The starting design is a 91-residue minibinder that lays its third helix against the bacterial ribonuclease VapC. Every structure here is generated by a model, and every effect on binding is predicted from those structures, not measured.

Target sequence: MIVLDTSVISEIFRPSPEPRVVEWLVSLTGDVAITSIALAELLAGVRRLPDGRRKDELAQRIGEAIAPYRGSRSVLAFDDDAAERYAEVLVSREAAGAPVGTAEAQIAAICLAHGATCATRNVKDFQHTGVELVDPWKGDA

Starting design: MRRRYRVSRESVEEIERLLDRLEEYFSRNEGYDEEASELKEEIMEVLEEISPNLAKRWVMLLVEPRDAEEFRYIKRKLIKALRRLLEEEEE

Backbone model:
């Protein structure tokens, strides 16, 4: 299972997405999911835009993009299994002396609860969490 | 009971026809049209029958009509991916 974080999803919504990220996304053969944390970040980003046509169009595009994920239960929640992984993530990061943001720790915990690889541009933000990482901009698995 | 369908030659041909019709819409450049929205929904329905994972990946690339050049690029990549899956399923 590959979990797409906000950085990967946001790239796809740009007017001209990085071709390497597009090629990586189309090359996937496994199950694909997003987290409720990444969804919350996307929705908040839209709400911060000034009211108008651009905001309405982006909201519609995000709603359409998320629909297949909701229909296949691929919007992964921060549940009680993730809460146990989150405690492990916090202790591991503290032991490594590496600060972690709350959102990154929650995303890492969800990925660990599902045995998933996290696709992100921000690999450093997830180091020492125990989650497997892939950076689609680098083209390596 | 909903079945997971494997990719078939017929389903790939159906998506190709729908993509060609949507490309023709962009070439006419008449602005937003309910036909374009319906074509996109039909494409997504066929993709979901082939593979929910394909549908999840490709919905992000097909969500909103772009200019004809970018759409043609996306179309070529999708067709190539579907033909590759068809070959793998027919081993």
């Amino acid at each position: 299972m590959i979990v797409l974080d906000t950085s990967v999803i946001s790239e796809i919504f740009r007017p001209s997405p990085e071709p390497r990220v597009v090629e990586w996304l189309v090359s996937l053969t496994g199950d694909v999911a997003i987290t409720s944390i990444a969804l919350a970040e996307l929705l908040a980003g839209v709400r911060r835009l000034p009211d108008g046509r651009r905001k309405d169009e982006l909201a519609q595009r995000i709603g359409e993009a998320i629909a297949p994920y909701r229909g296949s239960r691929s919007v992964l929640a921060f549940d009680d299994d993730a809460a146990e992984r989150y405690a492990e993530v916090l202790v591991s990061r503290e032991a490594a002396g590496a600060p972690v943001g709350t959102a990154e720790a929650q995303i890492a915990a969800i990925c660990l609860a599902h045995g998933a690889t996290c696709a992100t541009r921000n690999v450093k933000d997830f180091q020492h969490t125990g989650v497997e990482l892939v950076d689609p901009w680098k083209g390596d698995a | 009971m909903r079945r997971r369908y494997r990719v078939s030659r017929e389903s790939v041909e159906e998506i190709e026809r729908l993509l060609d019709r949507l490309e023709e819409y962009f070439s006419r450049n008449e602005g937003y049209d309910e036909e374009a929205s319906e074509l996109k929904e039909e494409i997504m329905e066929v993709l979901e029958e082939i593979s929910p994972n394909l549908a999840k990946r490709w919905v992000m690339l097909l969500v909103e009509p772009r200019d004809a050049e970018e759409f043609r690029y996306i179309k070529r990549k999708l067709i190539k991916a579907l033909r590759r899956l068809l070959e793998e399923e027919e081993e």

On that helix, the binder's Met60, Leu61 and Val63 cover a nonpolar patch that includes the target's Ile9, Ile12, Phe13 and Val22, while the binder's Lys56 and Arg57 hydrogen-bond to exposed target backbone. On either flank, the binder's Lys40 and Lys77 form salt bridges with the target's Glu64 and Glu23, respectively. Changes are always to the binder, and each is made on the running best.

The first design changes methionine 60 to glutamine, valine 63 to tryptophan and lysine 77 to arginine, and predicted affinity is lower. The variant has no reliable pose. Met60 had rested on the target's Leu4, Ile9 and Tyr69, and Val63 against its Phe13 and Ala65. A buried amide or an oversized ring could be responsible, whereas arginine at least keeps the charge facing the target's Glu23, but the effects cannot be separated.

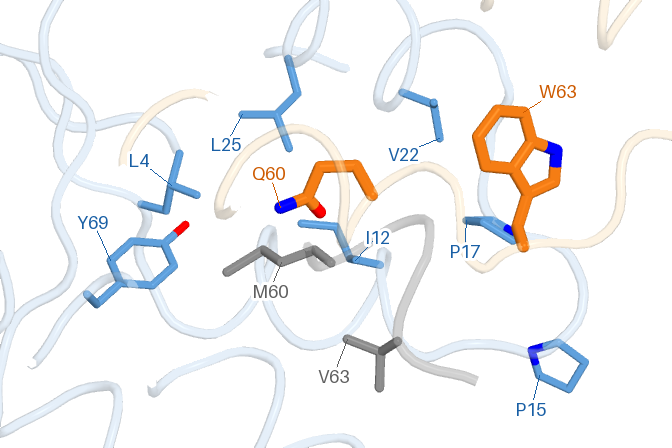
Methionine 60 to glutamine and valine 63 to tryptophan near the target's Leu4, Ile12 and Tyr69, with old side chains gray, new ones orange and target residues blue. In every panel, a dashed line is a polar contact in that particular model; the discussion ignores those that don't recur across predictions.

Changing lysine 56 to glutamate, arginine 57 to glutamine and valine 59 to threonine is predicted to weaken binding. The model cannot place this variant with confidence. Lys56 had paired with the target's Asp31, which glutamate would be expected to repel. Arg57 had bonded to the backbone of the target's Leu25 and Leu28, and Val59 had covered its Ala65 and Pro68. Any of the three changes could contribute.

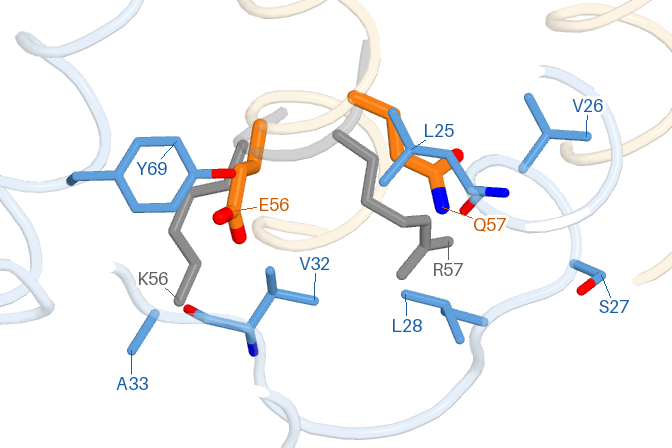
Lysine 56 to glutamate and arginine 57 to glutamine, overlaid on the earlier pose near the target's Leu25, Leu28, Val32 and Tyr69.

With glutamate 48 to glutamine, computed binding is essentially unchanged. Both side chains only graze the target's Pro68 from the second helix, so the charge seems to matter little here. The starting design remains the running best.

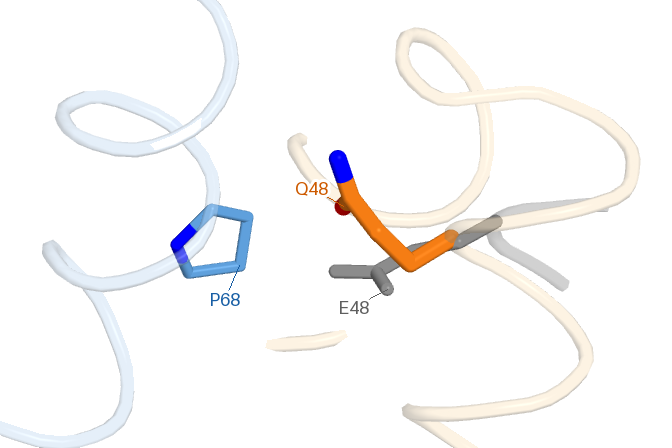
Glutamate 48 to glutamine beside the target's Pro68.

Arginine 66 to methionine ranks lower. Arg66 lies in the loop after the third helix, close to the like charge of the target's Arg61. Methionine removes that charge yet yields no dependable pose, so the contacts leave the drop unexplained.

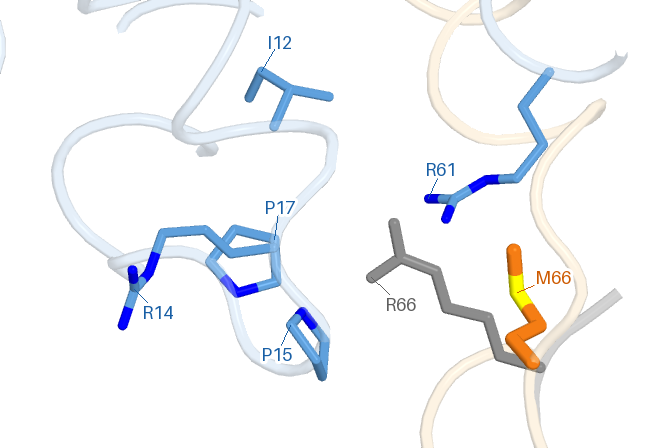
Arginine 66 to methionine, overlaid on the earlier pose near the target's Pro15, Pro17 and Arg61.

Arginine 66 to glutamine is predicted to strengthen binding, and this design becomes the running best. Gln66 lies against the target's Arg61. The binder's Val63 leaves that arginine, but the binder's Glu64 gains a backbone hydrogen bond to it, and Arg57 gains one to the backbone of the target's Gly30. Given the methionine result, the site appears to favor a side chain that is polar as well as uncharged.

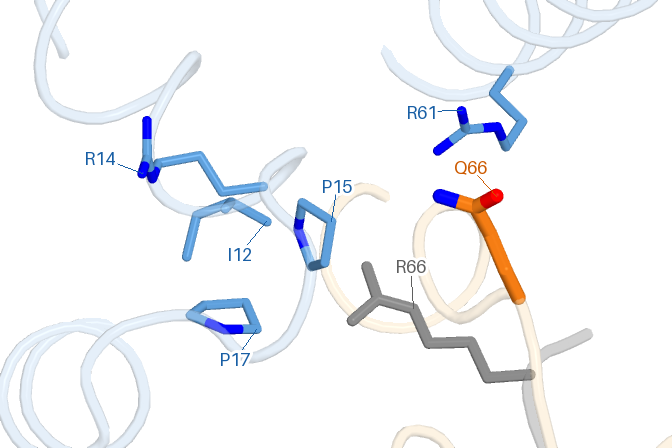
Arginine 66 to glutamine near the target's Pro15, Pro17 and Arg61.

When the change is lysine 56 to phenylalanine, computed binding goes down. No clear pose emerges. Lysine had bridged to the target's Asp31, hydrogen-bonded to its Ser74 and Val32 backbone, and leaned on its Pro68 and Tyr69. A phenyl ring might supply packing, but it cannot replace the bonds made by the charged tip.

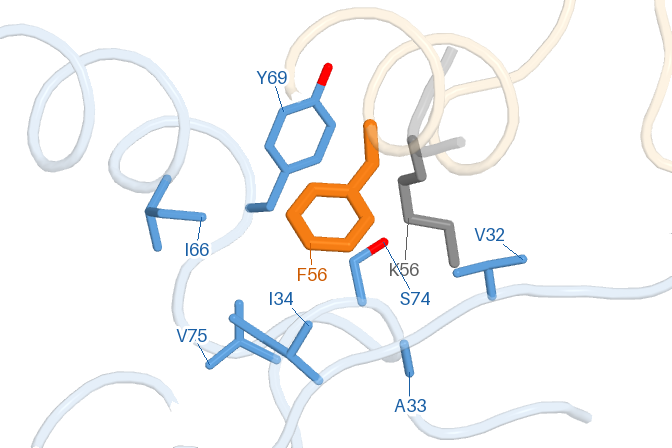
Lysine 56 to phenylalanine among the target's Val32, Tyr69 and Ser74.

Leucine 61 to phenylalanine makes predicted affinity much lower. Leucine had nestled among the target's Ile12, Val22 and Leu25, and the variant's placement is uncertain. Both side chains are nonpolar, which suggests that the larger, flat ring is the wrong shape for this space.

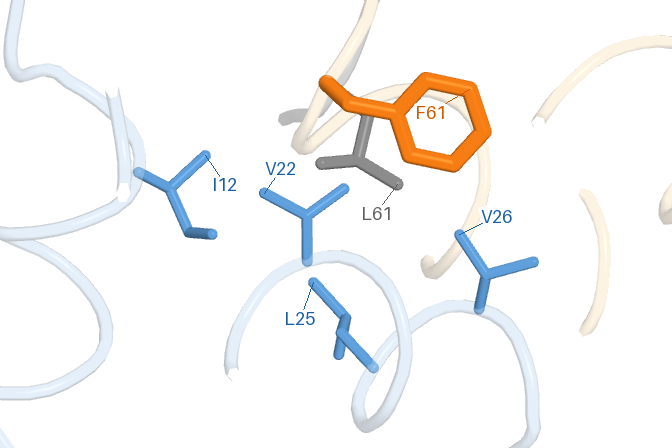
Leucine 61 to phenylalanine near the target's Ile12, Val22, Leu25 and Val26.

The design with tyrosine 73 to valine ranks lower. In the running best, this fourth-helix tyrosine rests on the target's Val22, whereas valine only brushes its Glu23. Some contacts form elsewhere, but the recently gained hydrogen bonds to the target's Gly30 and Arg61 disappear. Valine is probably too short to span the gap.

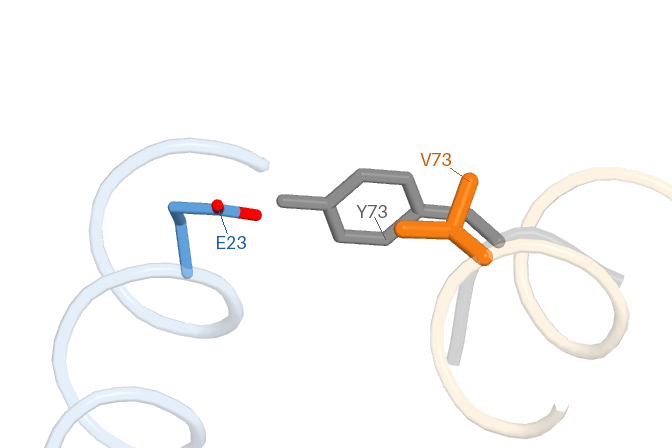
Tyrosine 73 to valine near the target's Glu23, with the old binder overlaid on the new pose.

Valine 59 to isoleucine is predicted to weaken binding. Both residues sit on the target's Ala65 and Pro68, so the added carbon finds no new partner, and the binder's Asn53 slips off the target's Gly30. The extra bulk may nudge the helix, though the contacts say little about why.

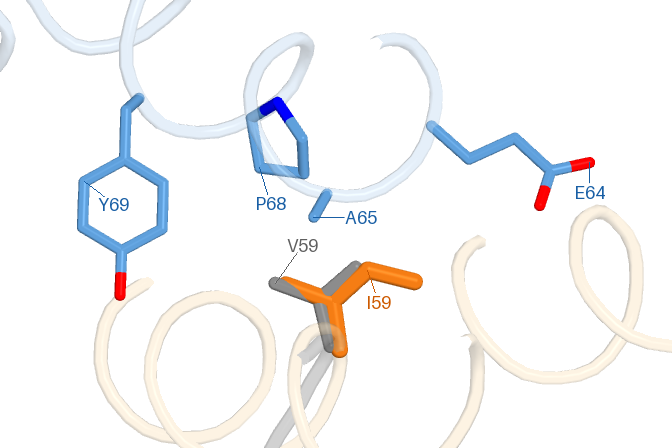
Valine 59 to isoleucine against the target's Ala65, Pro68 and Tyr69.

For tyrosine 32 to lysine, predicted affinity is lower. This loop tyrosine had lain against the target's Gln60 and hydrogen-bonded to its Glu64. Lysine might seem suited to that acidic neighbor, but the variant has no convincing pose. The ring's packing and the placement of its hydroxyl may be worth more than a positive charge.

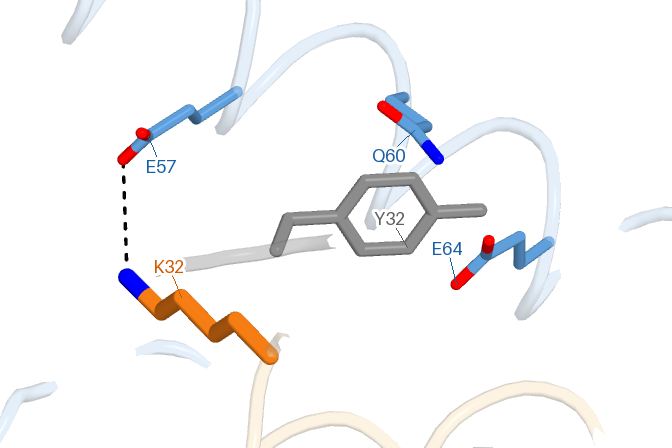
Tyrosine 32 to lysine near the target's Glu57, Gln60 and Glu64.

Lysine 56 to isoleucine sends computed binding sharply down. Like phenylalanine, it leaves the pose unresolved and offers no polar group to the target's Asp31, Ser74 or Val32 backbone. Together, these results suggest that the site needs lysine's reach and charged end.

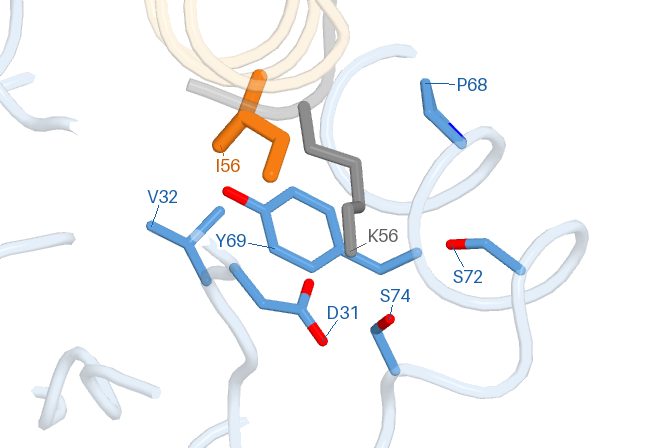
Lysine 56 to isoleucine, overlaid on the earlier pose near the target's Asp31, Val32, Tyr69 and Ser74.

Arginine 4 to serine leaves predicted affinity about where it was. Arginine only skims the target's Gly30, and serine makes no lasting contact. The binder's Asn53 loses touch with the target's Asp31 at no evident cost. The change is not carried forward.

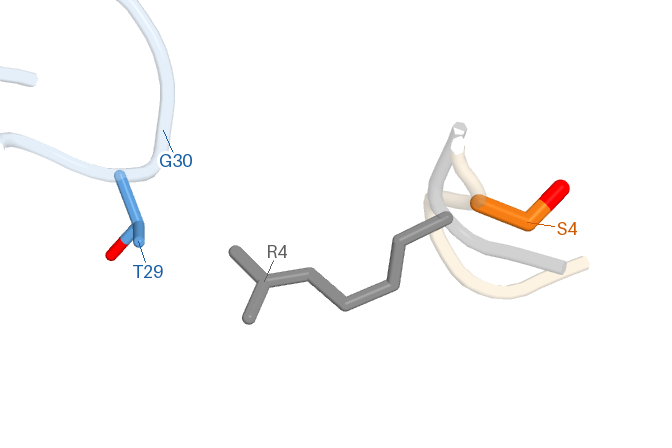
Arginine 4 to serine near the target's Thr29 and Gly30.

A design combining tyrosine 32 to asparagine, leucine 61 to methionine and tyrosine 73 to tryptophan ranks far lower. It cannot be positioned reliably. The changes remove the ring beside the target's Gln60, replace the branched side chain next to its Leu25, and enlarge the ring on its Val22. Each position has already proved sensitive, so none can be singled out.

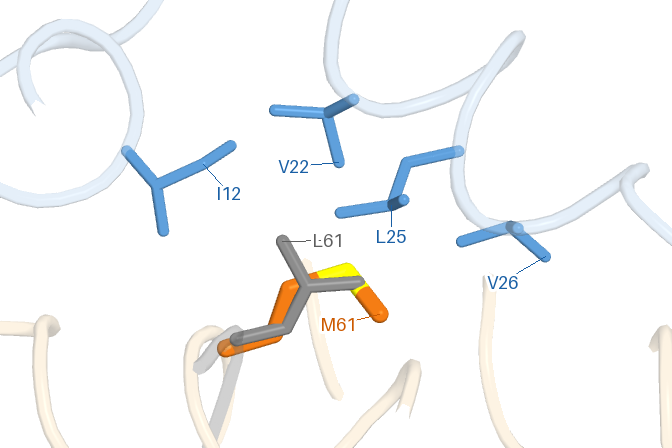
Leucine 61 to methionine near the target's Ile12, Val22, Leu25 and Val26.

Glutamate 64 to methionine is predicted to strengthen binding greatly, giving a new running best. The binder's glutamate had lain against the target's Ile12 and Phe13, a poor setting for a charge. Methionine contacts the target's Ile12, Pro17 and Val22 and keeps the backbone hydrogen bond to its Arg61. Nearby, the binder's Met60 trades the target's Ile9 for Ile12 and Ala65. The gain plausibly comes from covering a greasy surface without burying a carboxylate.

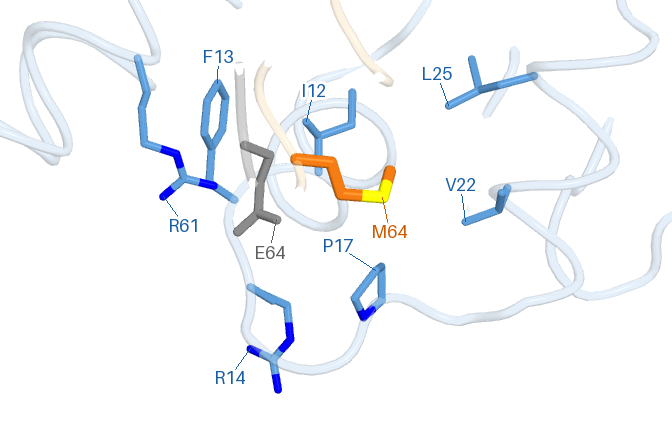
Glutamate 64 to methionine among the target's Ile12, Phe13, Pro17, Val22 and Arg61.

With isoleucine 74 to histidine, computed binding goes down. Isoleucine had pressed on the target's Val22 from the fourth helix, and the more polar histidine hardly reaches it. The binder's Met60 and Leu61 gain some packing, but its Ser37 loses a hydrogen bond to the target's Glu64. An aliphatic side chain seems the better match for this edge of the patch.

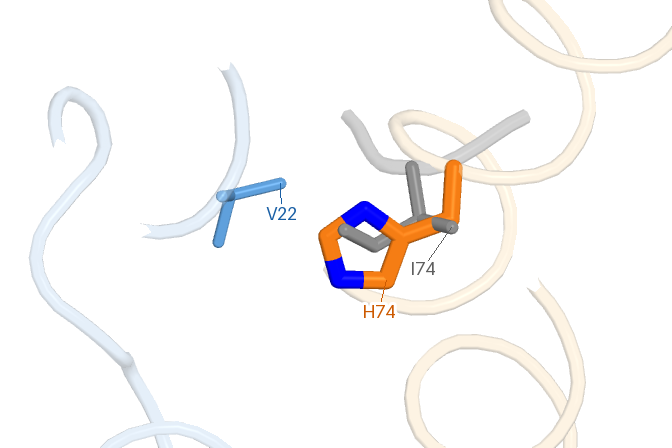
Isoleucine 74 to histidine beside the target's Val22.

Leucine 61 to isoleucine ranks lower. Leucine now touches the target's Val22, Leu25 and Val26. Isoleucine keeps the latter two but loses Val22, as does the binder's Ile74. Since these side chains are isomers, shape is the likely cause, in keeping with the phenylalanine result.

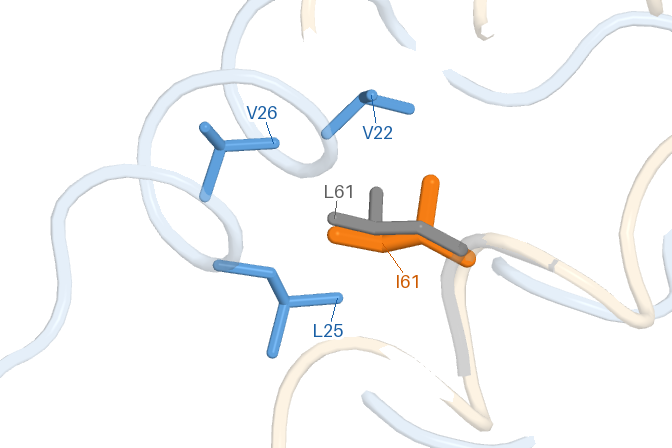
Leucine 61 to isoleucine against the target's Val22, Leu25 and Val26.

Predicted affinity is far lower after changing methionine 60 to tyrosine. The ring retains methionine's contacts with the target's Ile12, Ala65 and Tyr69 and also reaches its Leu4. However, the binder's Leu61 comes off the target's Val22, and the binder's Val63 off Ala65. A rigid, bulky side chain may prop the helix away while burying a hydroxyl, so an added contact need not mean a better fit.

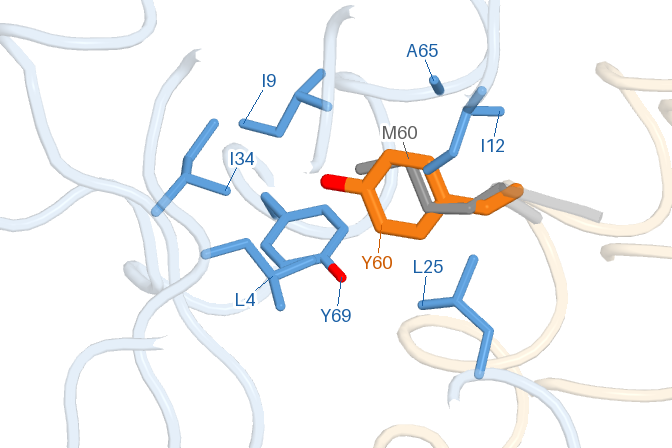
Methionine 60 to tyrosine among the target's Leu4, Ile12, Ala65 and Tyr69.

Changing glutamate 48 to glutamine, valine 63 to asparagine and phenylalanine 71 to methionine is predicted to strengthen binding, and all three are kept. Positions 48 and 71 make no consistent target contact before or after. Asn63 keeps valine's contacts with the target's Phe13 and Ala65 and the backbone bond to its Arg61, while its packing shifts from the target's Glu64 to Arg61. The binder's Trp58 gains a hydrogen bond to the backbone of the target's Val26, and the binder's Val59 reaches Tyr69. An amide may suit the polar rim at position 63, and the change at 48 was neutral earlier, but no design isolates the source of this gain.

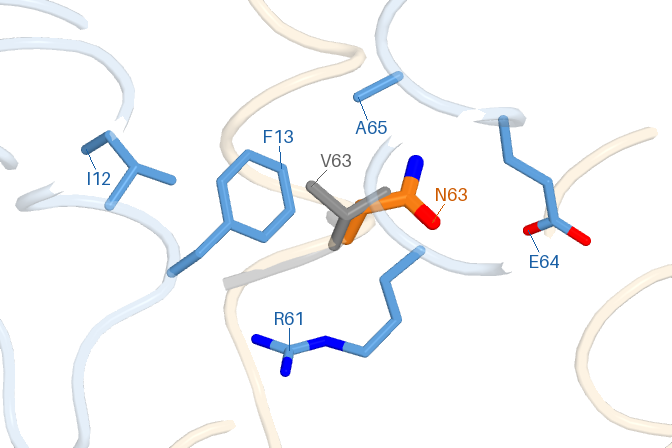
Valine 63 to asparagine near the target's Phe13, Arg61, Glu64 and Ala65.

This design is the overall best, carrying Gln48, Asn63, Met64, Gln66 and Met71. It ranks far higher than the start, and its interface is predicted with confidence.

Final design: MRRRYRVSRESVEEIERLLDRLEEYFSRNEGYDEEASELKEEIMEVLQEISPNLAKRWVMLLNMPQDAEEMRYIKRKLIKALRRLLEEEEE

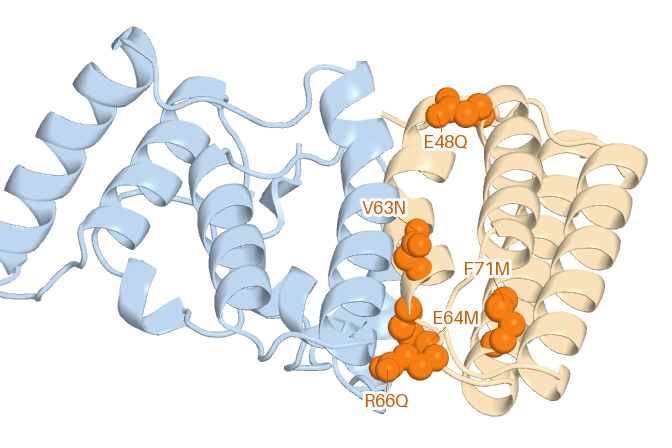
The final complex, with the target pale blue, the binder pale orange and side chains that differ from the start as orange spheres.

The predictions favor a binder whose helix covers the target's nonpolar patch, from Ile9, Ile12 and Phe13 across to Pro17, Val22 and Leu25, with closely fitting side chains. That means flexible methionines at binder positions 60 and 64, leucine at 61, and a small valine at 59 over the target's Ala65 and Pro68. The binder's Tyr73 and Ile74 are preferred near the target's Val22.

Around that patch, the predictions favor well-placed polar groups. The binder's Lys56 serves the target's Asp31, Ser74 and Val32 backbone, with the binder's Arg57 bonding to the adjacent loop. The binder's Tyr32, Ser37 and Lys40 engage the target's Glu64, and the binder's Lys77 pairs with Glu23. Beside the target's Arg61, glutamine is preferred at binder position 66, and asparagine is accommodated at 63. Binder positions 4 and 48 appear to matter little.

The predictions argue against aromatic rings at binder positions 60 and 61, isoleucine at 59 or 61, nonpolar replacements for Lys56, lysine at 32, glutamate at 64, and either arginine or methionine at 66.